# Substitutions in a minibinder against MraZ

The target is the transcriptional regulator MraZ from the Microgenomates group.

Target sequence: MFLGKYEAALGEKKRITLPSKIVKYLTKQSVVIGKGFETCIYGYELGAWESSTRQYIDAPLLDKKARSVRRFIFSNSVVVPFDKQSRIVIPPFLIDYAGLSKEIIVVGSGDHFEIWDSLKWQKEWERLESIDE

Starting binder sequence: NDEKVDDADAVESIADYFEKFAKAKKGSKSAKSVAAALKAMKSLREEYKKKSGDDDDDAFFDFVEKYMELQQSFASSN

Co-folded model of the target and the binder:
């Protein structure tokens, strides 16, 4: 389970260091990253991602909405390795999609984590705090 | 319990994953596309081993950049 909020930086050659609390729950020295439903990057442990995407593959037969969601997820995701310093390279299409700049936030979200531009995250956090009890 | 965090193991793990992924697509992609993807991955693994053996500090990230291009090209080719 991914928990917490962690400051990070988009470094040289578009690398970020994954927080140790995130890496702890990853396997096979890899992570799945892709376009989130918000303007952020979703990250998954590989096995959990495969299990989650299997459920969309098993969606109702002629459900166009399920097929569209599946197409969005699968065409916009990549499995990337992390190095011995827990760094990953963020591909340009995800940098552009999420609008990443130098300062980023990595946020645990239960079954996945998210990578946000710090300013966009602050706006999302303000939105969340403005939602009624 | 200190897990071995080794760049070579990461390269082999992602290469194994990609090769299984590409082979699984034989029914939905042309045989040429699958064969080209497998050949490209084999070349990337060999290139990494050579650079890593020469103590090239960028060997891992050079592999990853080319791998990501390969995965994207393969995913979008069909």
């Amino acid at each position: 389970m991914f928990l917490g909020k962690y400051e990070a930086a988009l470094g040289e050659k578009k690398r970020i260091t994954l927080p140790s609390k995130i890496v702890k729950y990853l396997t096979k020295q890899s992570v799945v990253i892709g376009k989130g439903f918000e303007t952020c990057i979703y990250g998954y442990e590989l096995g959990a991602w495969e299990s989650s995407t299997r459920q969309y593959i098993d969606a109702p037969l002629l459900d166009k909405k399920a097929r569209s969601v599946r197409r969005f997820i699968f065409s916009n995701s990549v499995v990337v390795p992390f190095d011995k310093q827990s760094r990953i390279v963020i591909p340009p299409f995800l940098i552009d999609y999420a609008g990443l700049s130098k300062e980023i936030i990595v946020v645990g979200s239960g079954d996945h984590f998210e990578i946000w531009d710090s300013l966009k995250w602050q706006k999302e956090w303000e939105r969340l705090e403005s939602i009624d009890e | 319990n200190d897990e071995k965090v080794d760049d070579a193991d990461a390269v082999e793990s992602i290469a194994d994953y990609f090769e299984k992924f590409a082979k699984a697509k034989k029914g939905s992609k042309s045989a040429k596309s699958v064969a080209a993807a497998l050949k490209a991955m084999k070349s990337l693994r060999e290139e990494y081993k050579k650079k890593s053996g020469d103590d090239d500090d960028d060997a891992f990230f050079d592999f990853v950049e080319k791998y990501m291009e390969l995965q994207q090209s393969f995913a979008s080719s069909n």

All structures and binding effects described here are computed, not measured.

1. One would expect the Tyr17Trp variant to bind the target much more tightly than the starting design. In the binder's first helix, Tyr17 rests against target Leu46 and Val79. Tryptophan keeps these contacts and adds a hydrogen bond to target Glu50, while binder Ser28 comes to touch target Leu61. The indole probably suits this site by pairing a broad hydrophobic face with a hydrogen-bond donor. This variant becomes the baseline, the best design so far, on which the next step builds.

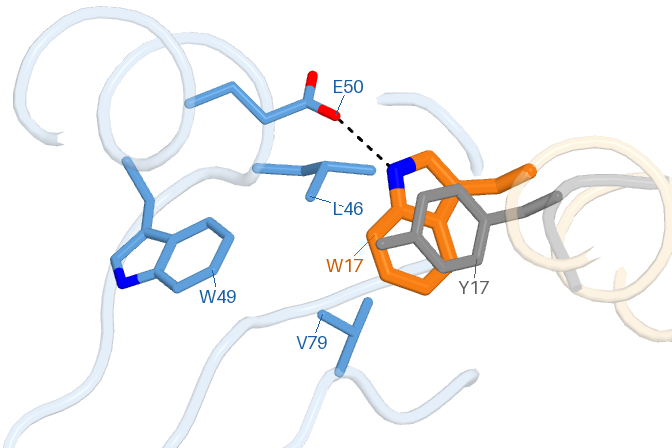
Tyr17Trp beside target Leu46, Trp49, Glu50 and Val79, with the old side chain gray, the new one orange and target residues blue. Dashes in these pictures mark polar contacts in a single prediction; the text counts only contacts that most of the models share.

2. The predicted outcome of Lys26Leu, Ser28Leu, Asp58Tyr and Gln71Met together is a large loss of binding. The variant has no reliable placement on the target. In the baseline, Lys26 makes no lasting contact, Ser28 touches target Leu61, Asp58 forms a salt bridge with target Lys13, and Gln71 hydrogen-bonds to the backbone of target Val79. Removing polar interactions may matter, but no single substitution can be blamed. All four are discarded.

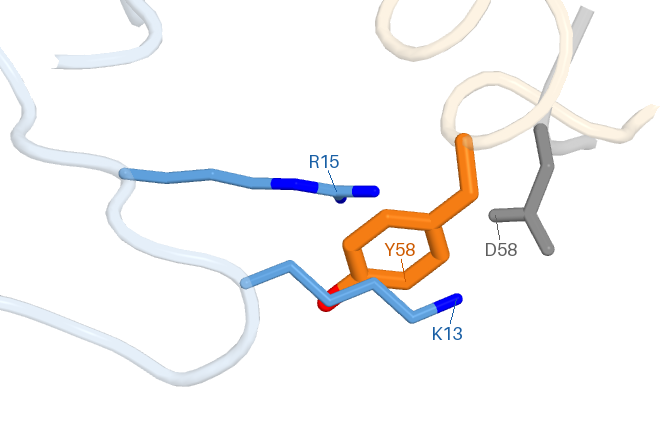
Asp58Tyr near target Lys13 and Arg15, with the variant overlaid on the baseline pose.

3. With Ala10Met, Phe21Asn, Asp58Glu and Glu65Leu in place, the binder is predicted to fall far short of the baseline. Again, its position on the target is uncertain. The substitutions enlarge Ala10 beside target Gln29, remove the ring that meets target Phe74, lengthen the acid paired with target Lys13, and alter a position without a stable contact. Their effects cannot be separated here, and none is kept.

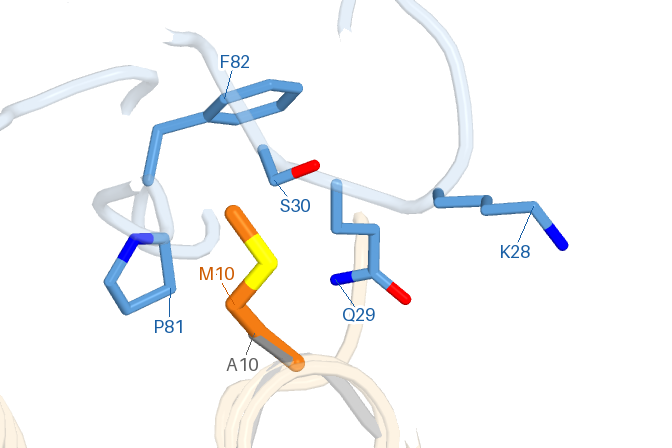
Ala10Met, overlaid on the baseline pose, near target Lys28, Gln29, Ser30, Pro81 and Phe82.

4. One would expect the variant with Ser13Asn and Met68Ile to bind more tightly than the baseline. In the first helix, Asn13 only grazes target Lys28, whose backbone Ser13 had hydrogen-bonded. In the third helix, Ile68 meets the same target residues as methionine: Val78, Val80, Val89 and Pro91. Binder Val5 loses touch with target Phe82 and Lys84. The less flexible isoleucine may suit its hydrophobic patch, but the contacts do not explain the gain. Both substitutions carry forward.

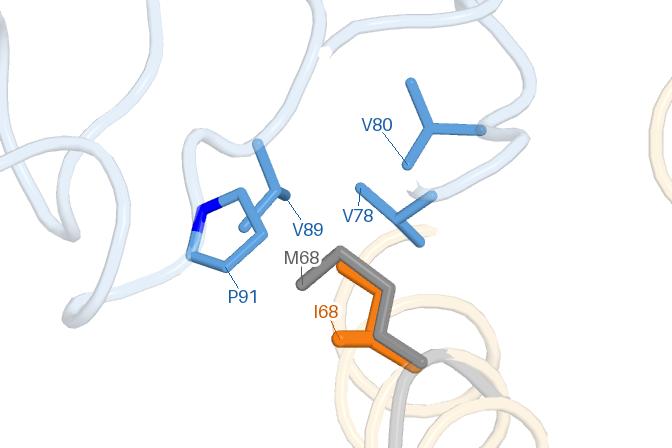
Met68Ile among target Val78, Val80, Val89 and Pro91.

5. The computed outcome of Tyr67Phe is no real change in binding. Without its hydroxyl, this third-helix residue loses its hydrogen bond and packing with target Val79 but still touches target Pro81. Binder Ile68 also slips away from target Val89. The hydrogen bond apparently adds little, perhaps because it merely replaces one to water. The baseline keeps Tyr67.

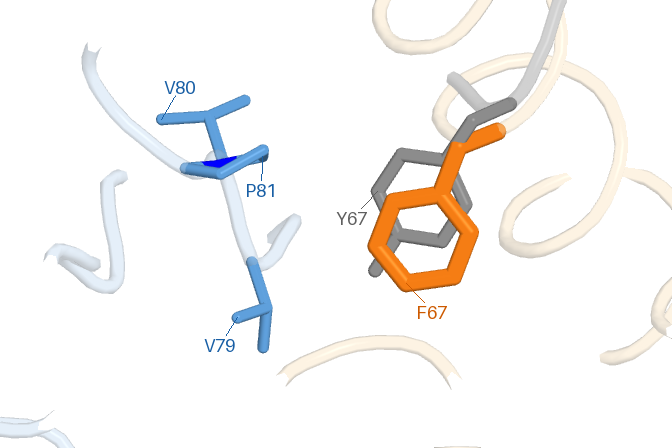
Tyr67Phe beside target Val79, Val80 and Pro81.

6. With Ala10Met alone, the binder is predicted to underperform the baseline by a wide margin. Alanine lies against target Gln29, whereas the methionine variant finds no dependable binding position. There is probably too little room for a long side chain, which could also account for step 3. Ala10 stays.

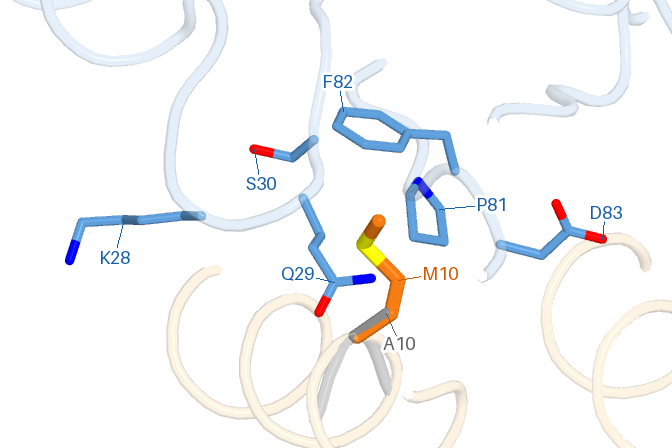
Ala10Met, overlaid on the baseline pose, near target Gln29, Pro81, Phe82 and Asp83.

7. One would expect the Asn1Gln variant to bind about as tightly as the baseline. Neither amide makes lasting contact with the target from the binder's N-terminus, so the extra length probably has nothing to reach. The substitution is not retained.

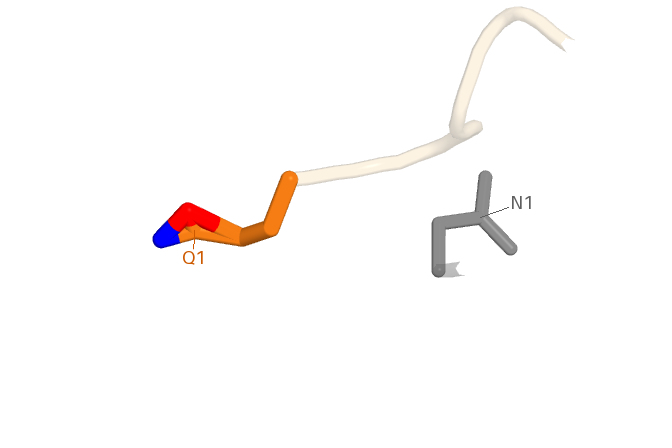
Asn1Gln, with the old binder overlaid on the new pose and no target residue close enough to draw.

8. The predicted outcome of Asp6Thr with Phe61Tyr is essentially unchanged binding. Loop position 6 hydrogen-bonds to target Gln29 through its own backbone, an interaction threonine preserves. In the third helix, Tyr61 keeps phenylalanine's contact with target Val89 but loses the one with Arg15. Binder Asn13 gains a hydrogen bond to target Gln29. These small shifts may cancel, and the baseline stands.

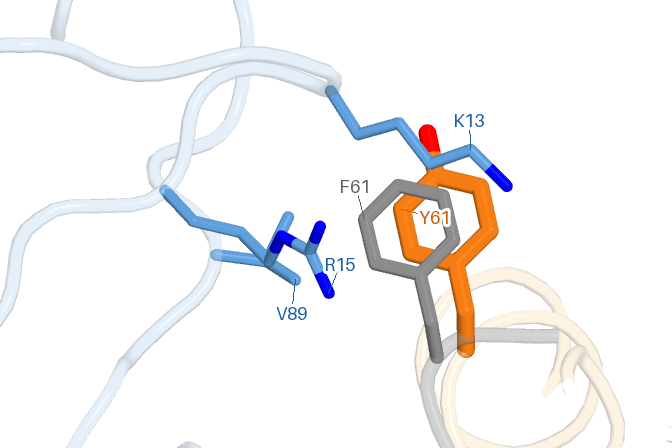
Phe61Tyr near target Lys13, Arg15 and Val89.

9. With Val5Tyr in place, the binder is predicted to outperform the baseline. Valine in this N-terminal loop no longer holds any stable contact, whereas tyrosine reaches target Val23, Gln29 and Phe82. The larger ring likely covers a partly hydrophobic surface that valine leaves open. This becomes the new baseline.

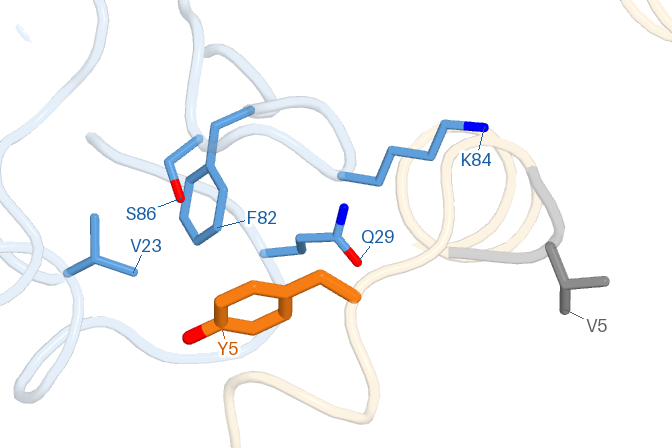
Val5Tyr near target Val23, Gln29 and Phe82, with the old binder overlaid on the new pose.

10. One would expect the Asp7Leu variant to bind more weakly than the baseline. Early in the first helix, Asp7 hydrogen-bonds to the backbone of target Lys84, despite lying near the like-charged target Asp83. Leucine touches both residues but cannot make that bond. Binder Tyr5 also loses target Val23, while binder Asp57 pairs with target Arg87 and approaches Asp83. The hydrogen bond seems worth more than relief from repulsion, and Asp7 stays.

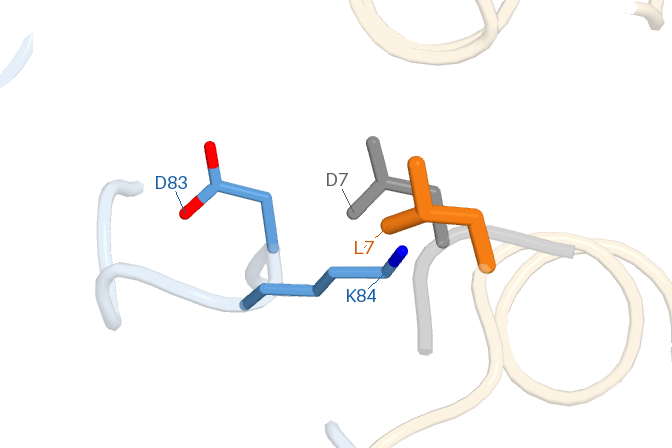
Asp7Leu beside target Asp83 and Lys84.

11. The predicted outcome of Tyr5Asp, Asp6Leu, Asn13Asp and Phe61Asp is a large loss of binding. Asp5 gives up the tyrosine's contacts, Leu6 trades the hydrogen bond to target Gln29 for contact with Lys84, and Asp13 only brushes target Lys28 and Gln29. Asp61 forms salt bridges with target Lys13 and Arg15, but leaves Val89 and sits near the acidic Asp83. Replacing two contacting rings with charges plausibly contributes. The set is dropped.

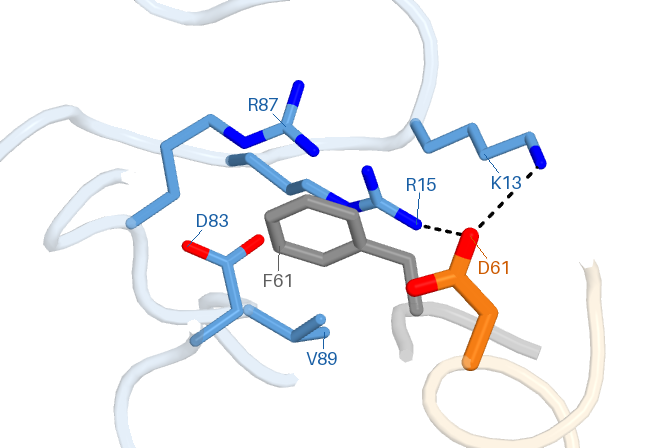
Phe61Asp among target Lys13, Arg15, Asp83, Arg87 and Val89.

12. With Asp7Glu and Ile68Val in place, the binder is predicted to lag far behind the baseline. Glu7 keeps the charge but loses the hydrogen bond to target Lys84. The smaller Val68 touches target Val78 and Pro91 but no longer Val80 or Val89. Binder Tyr5 shifts from target Val23 toward Asp83, and binder Tyr67 leaves target Pro81. Side-chain length may matter at either position, and neither substitution is kept.

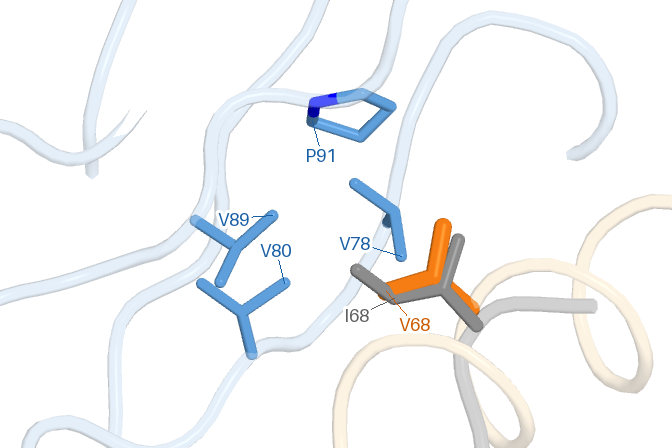
Ile68Val among target Val78, Val80, Val89 and Pro91.

13. One would expect the Phe61Asp variant to bind more weakly than the baseline. Phenylalanine lies against target Arg15, Asp83, Arg87 and Val89; aspartate exchanges this for salt bridges with target Lys13 and Arg15. Binder Phe60 also loses target Phe82. The salt bridges may not repay the lost packing and the cost of drawing a charge out of water. The drop is smaller than in step 11, suggesting that the other substitutions there also hurt. Phe61 stays.

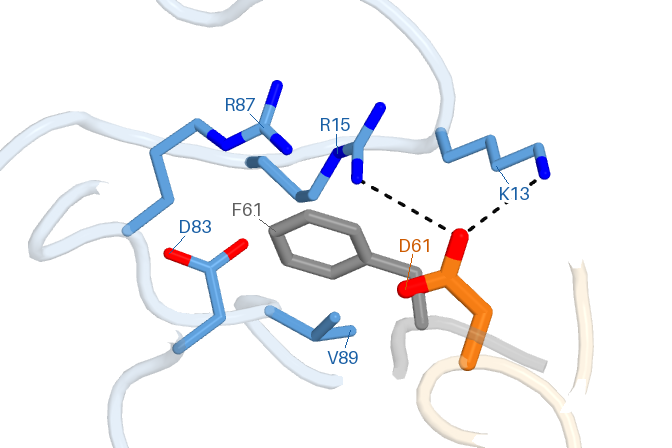
Phe61Asp near target Lys13, Arg15, Asp83, Arg87 and Val89.

14. The predicted outcome of Asp6Thr, Ile14Ala, Phe61Gln and Val64Ala is a gain in binding. Thr6 preserves the backbone hydrogen bond to target Gln29. Ala14 keeps target Pro81 but loses Val79, and Ala64 keeps target Val89 but loses Pro81. Gln61 gives up the ring's contacts and hydrogen-bonds to the backbone of target Lys13. Binder Asp57 gains salt bridges with target Lys13 and Arg15, while binder Tyr67 parts from target Val79. Smaller side chains may let the helices settle into a better fit, though no substitution can be credited alone. All four enter the baseline.

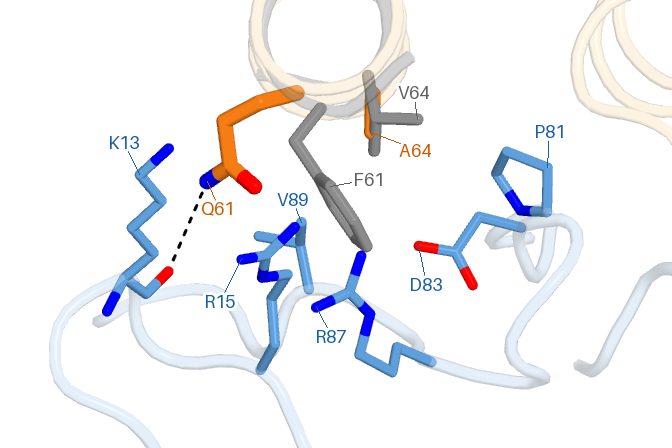
Phe61Gln and Val64Ala near target Lys13, Arg15, Pro81 and Val89.

15. With Tyr5Ile, Ala10Pro, Ala64Val and Tyr67Trp in place, the binder is predicted to underperform the baseline badly. Ile5 loses the tyrosine's contacts. Pro10 still touches target Gln29, but binder Thr6 and Asp7 lose their hydrogen bonds to the target, perhaps because proline distorts the helix. Val64 regains target Pro81, and Trp67 trades that residue for a hydrogen bond to the target's Val79 backbone. The losses near the N-terminus may dominate. The baseline is unchanged.

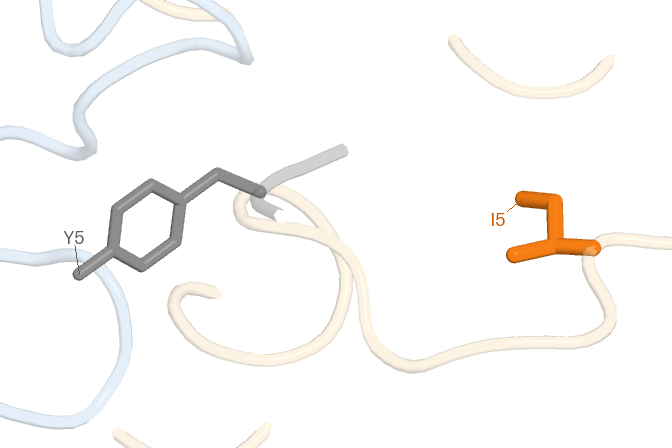
Tyr5Ile, with the old binder overlaid on the new pose and no target residue close enough to draw.

16. One would expect the Ser77Ala variant to bind about as well as the baseline. Neither residue engages the target from the binder's C-terminal tail, so the hydroxyl appears dispensable. Ser77 remains.

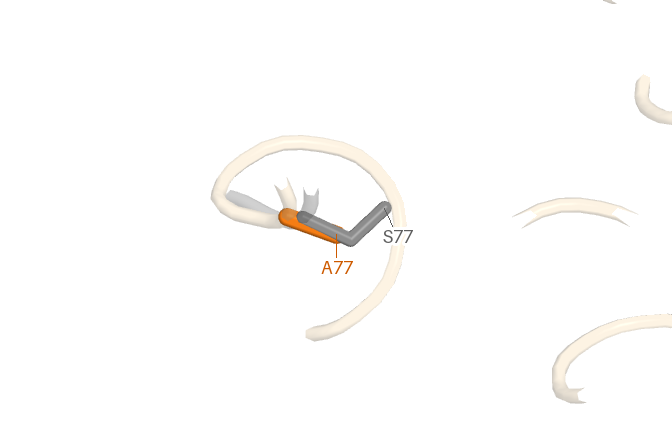
Ser77Ala, with no target residue close enough to draw.

17. The computed outcome of Asp58Glu is no appreciable change in binding. Glutamate loses aspartate's salt bridge with target Lys13, suggesting that this pairing contributes little, perhaps because binder Asp57 also engages that lysine. The baseline keeps Asp58.

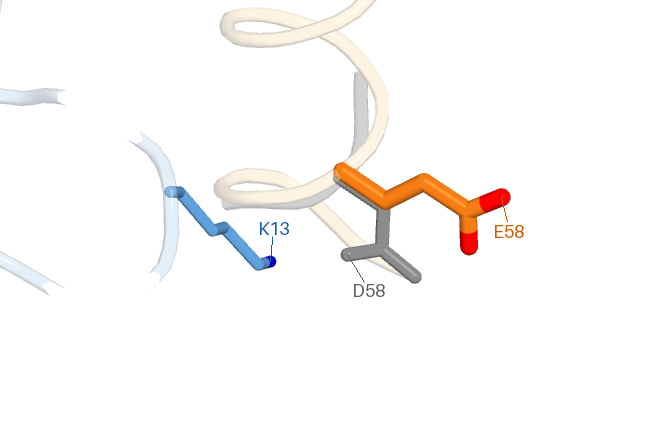
Asp58Glu near target Lys13.

18. With Ala10Gly and Ala14Leu in place, the binder is predicted to fall well below the baseline. Gly10 replaces side-chain contact with a backbone hydrogen bond to target Gln29, and Leu14 touches target Pro81 as alanine does. Binder Tyr5 loses target Val23, while binder Ala64 gains target Pro81. Glycine may loosen the helix, or leucine may crowd the interface, but the contacts do not settle this. Both are discarded.

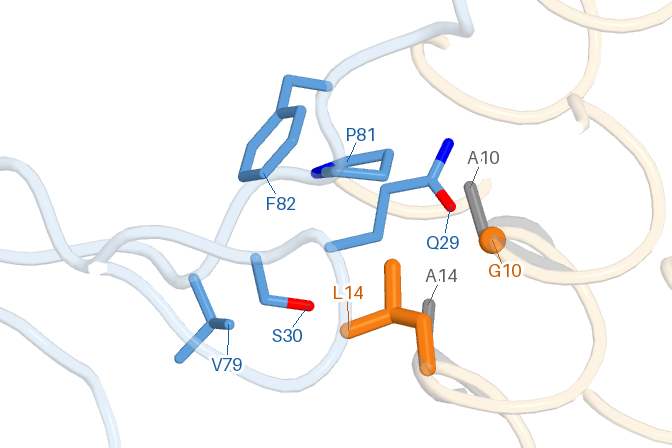
Ala14Leu and Ala10Gly near target Gln29, Ser30, Val79, Pro81 and Phe82.

19. One would expect the Asp58Ser variant to bind much as the baseline does. Serine removes both the charge and the salt bridge with target Lys13, supporting the inference from step 17 that this interaction is expendable. It is not adopted.

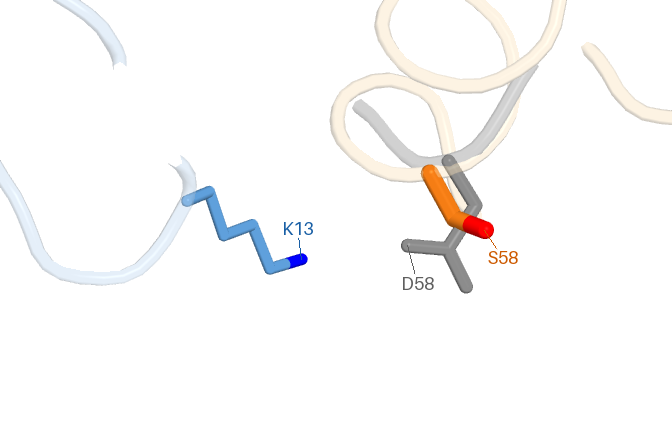
Asp58Ser near target Lys13.

The best design is the one from step 14, predicted to bind far better than the start, with a confidently modelled interface. It carries Val5Tyr, Asp6Thr, Ser13Asn, Ile14Ala, Tyr17Trp, Phe61Gln, Val64Ala and Met68Ile.

Final binder sequence: NDEKYTDADAVENAADWFEKFAKAKKGSKSAKSVAAALKAMKSLREEYKKKSGDDDDDAFQDFAEKYIELQQSFASSN

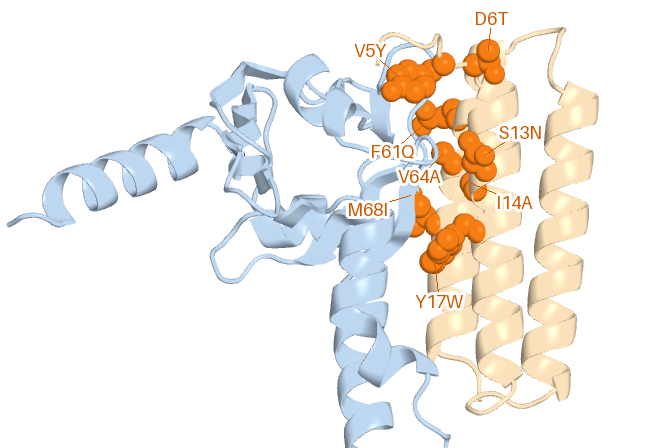
The final complex, with the target pale blue, the binder pale orange and side chains that differ from the start as orange spheres.

The predictions favor a binder that covers the target's hydrophobic stretch from Val79 to Phe82 and anchors itself around it. The clearest gains come from large aromatics: Trp17 against target Leu46, Val79 and Glu50, and Tyr5 against target Val23, Gln29 and Phe82. They also favor a small alanine at position 10 and a short hydrogen-bond acceptor, aspartate, at position 7 for the target's Lys84 backbone.

Support is less direct for substitutions made only in groups: isoleucine at 68 against target Val80, Val89 and Pro91, alanines at 14 and 64, and neutral glutamine at 61, with binder Asp57 meeting the target's basic patch. Binder Phe21, Phe60 and Gln71 also hold contacts, but are never varied alone. Positions 1, 58 and 77 appear tolerant, as does removal of the Tyr67 hydroxyl. The predictions argue against methionine at 10, leucine at 7 and aspartate at 61, and caution against giving up the ring at 5 or shortening Ile68.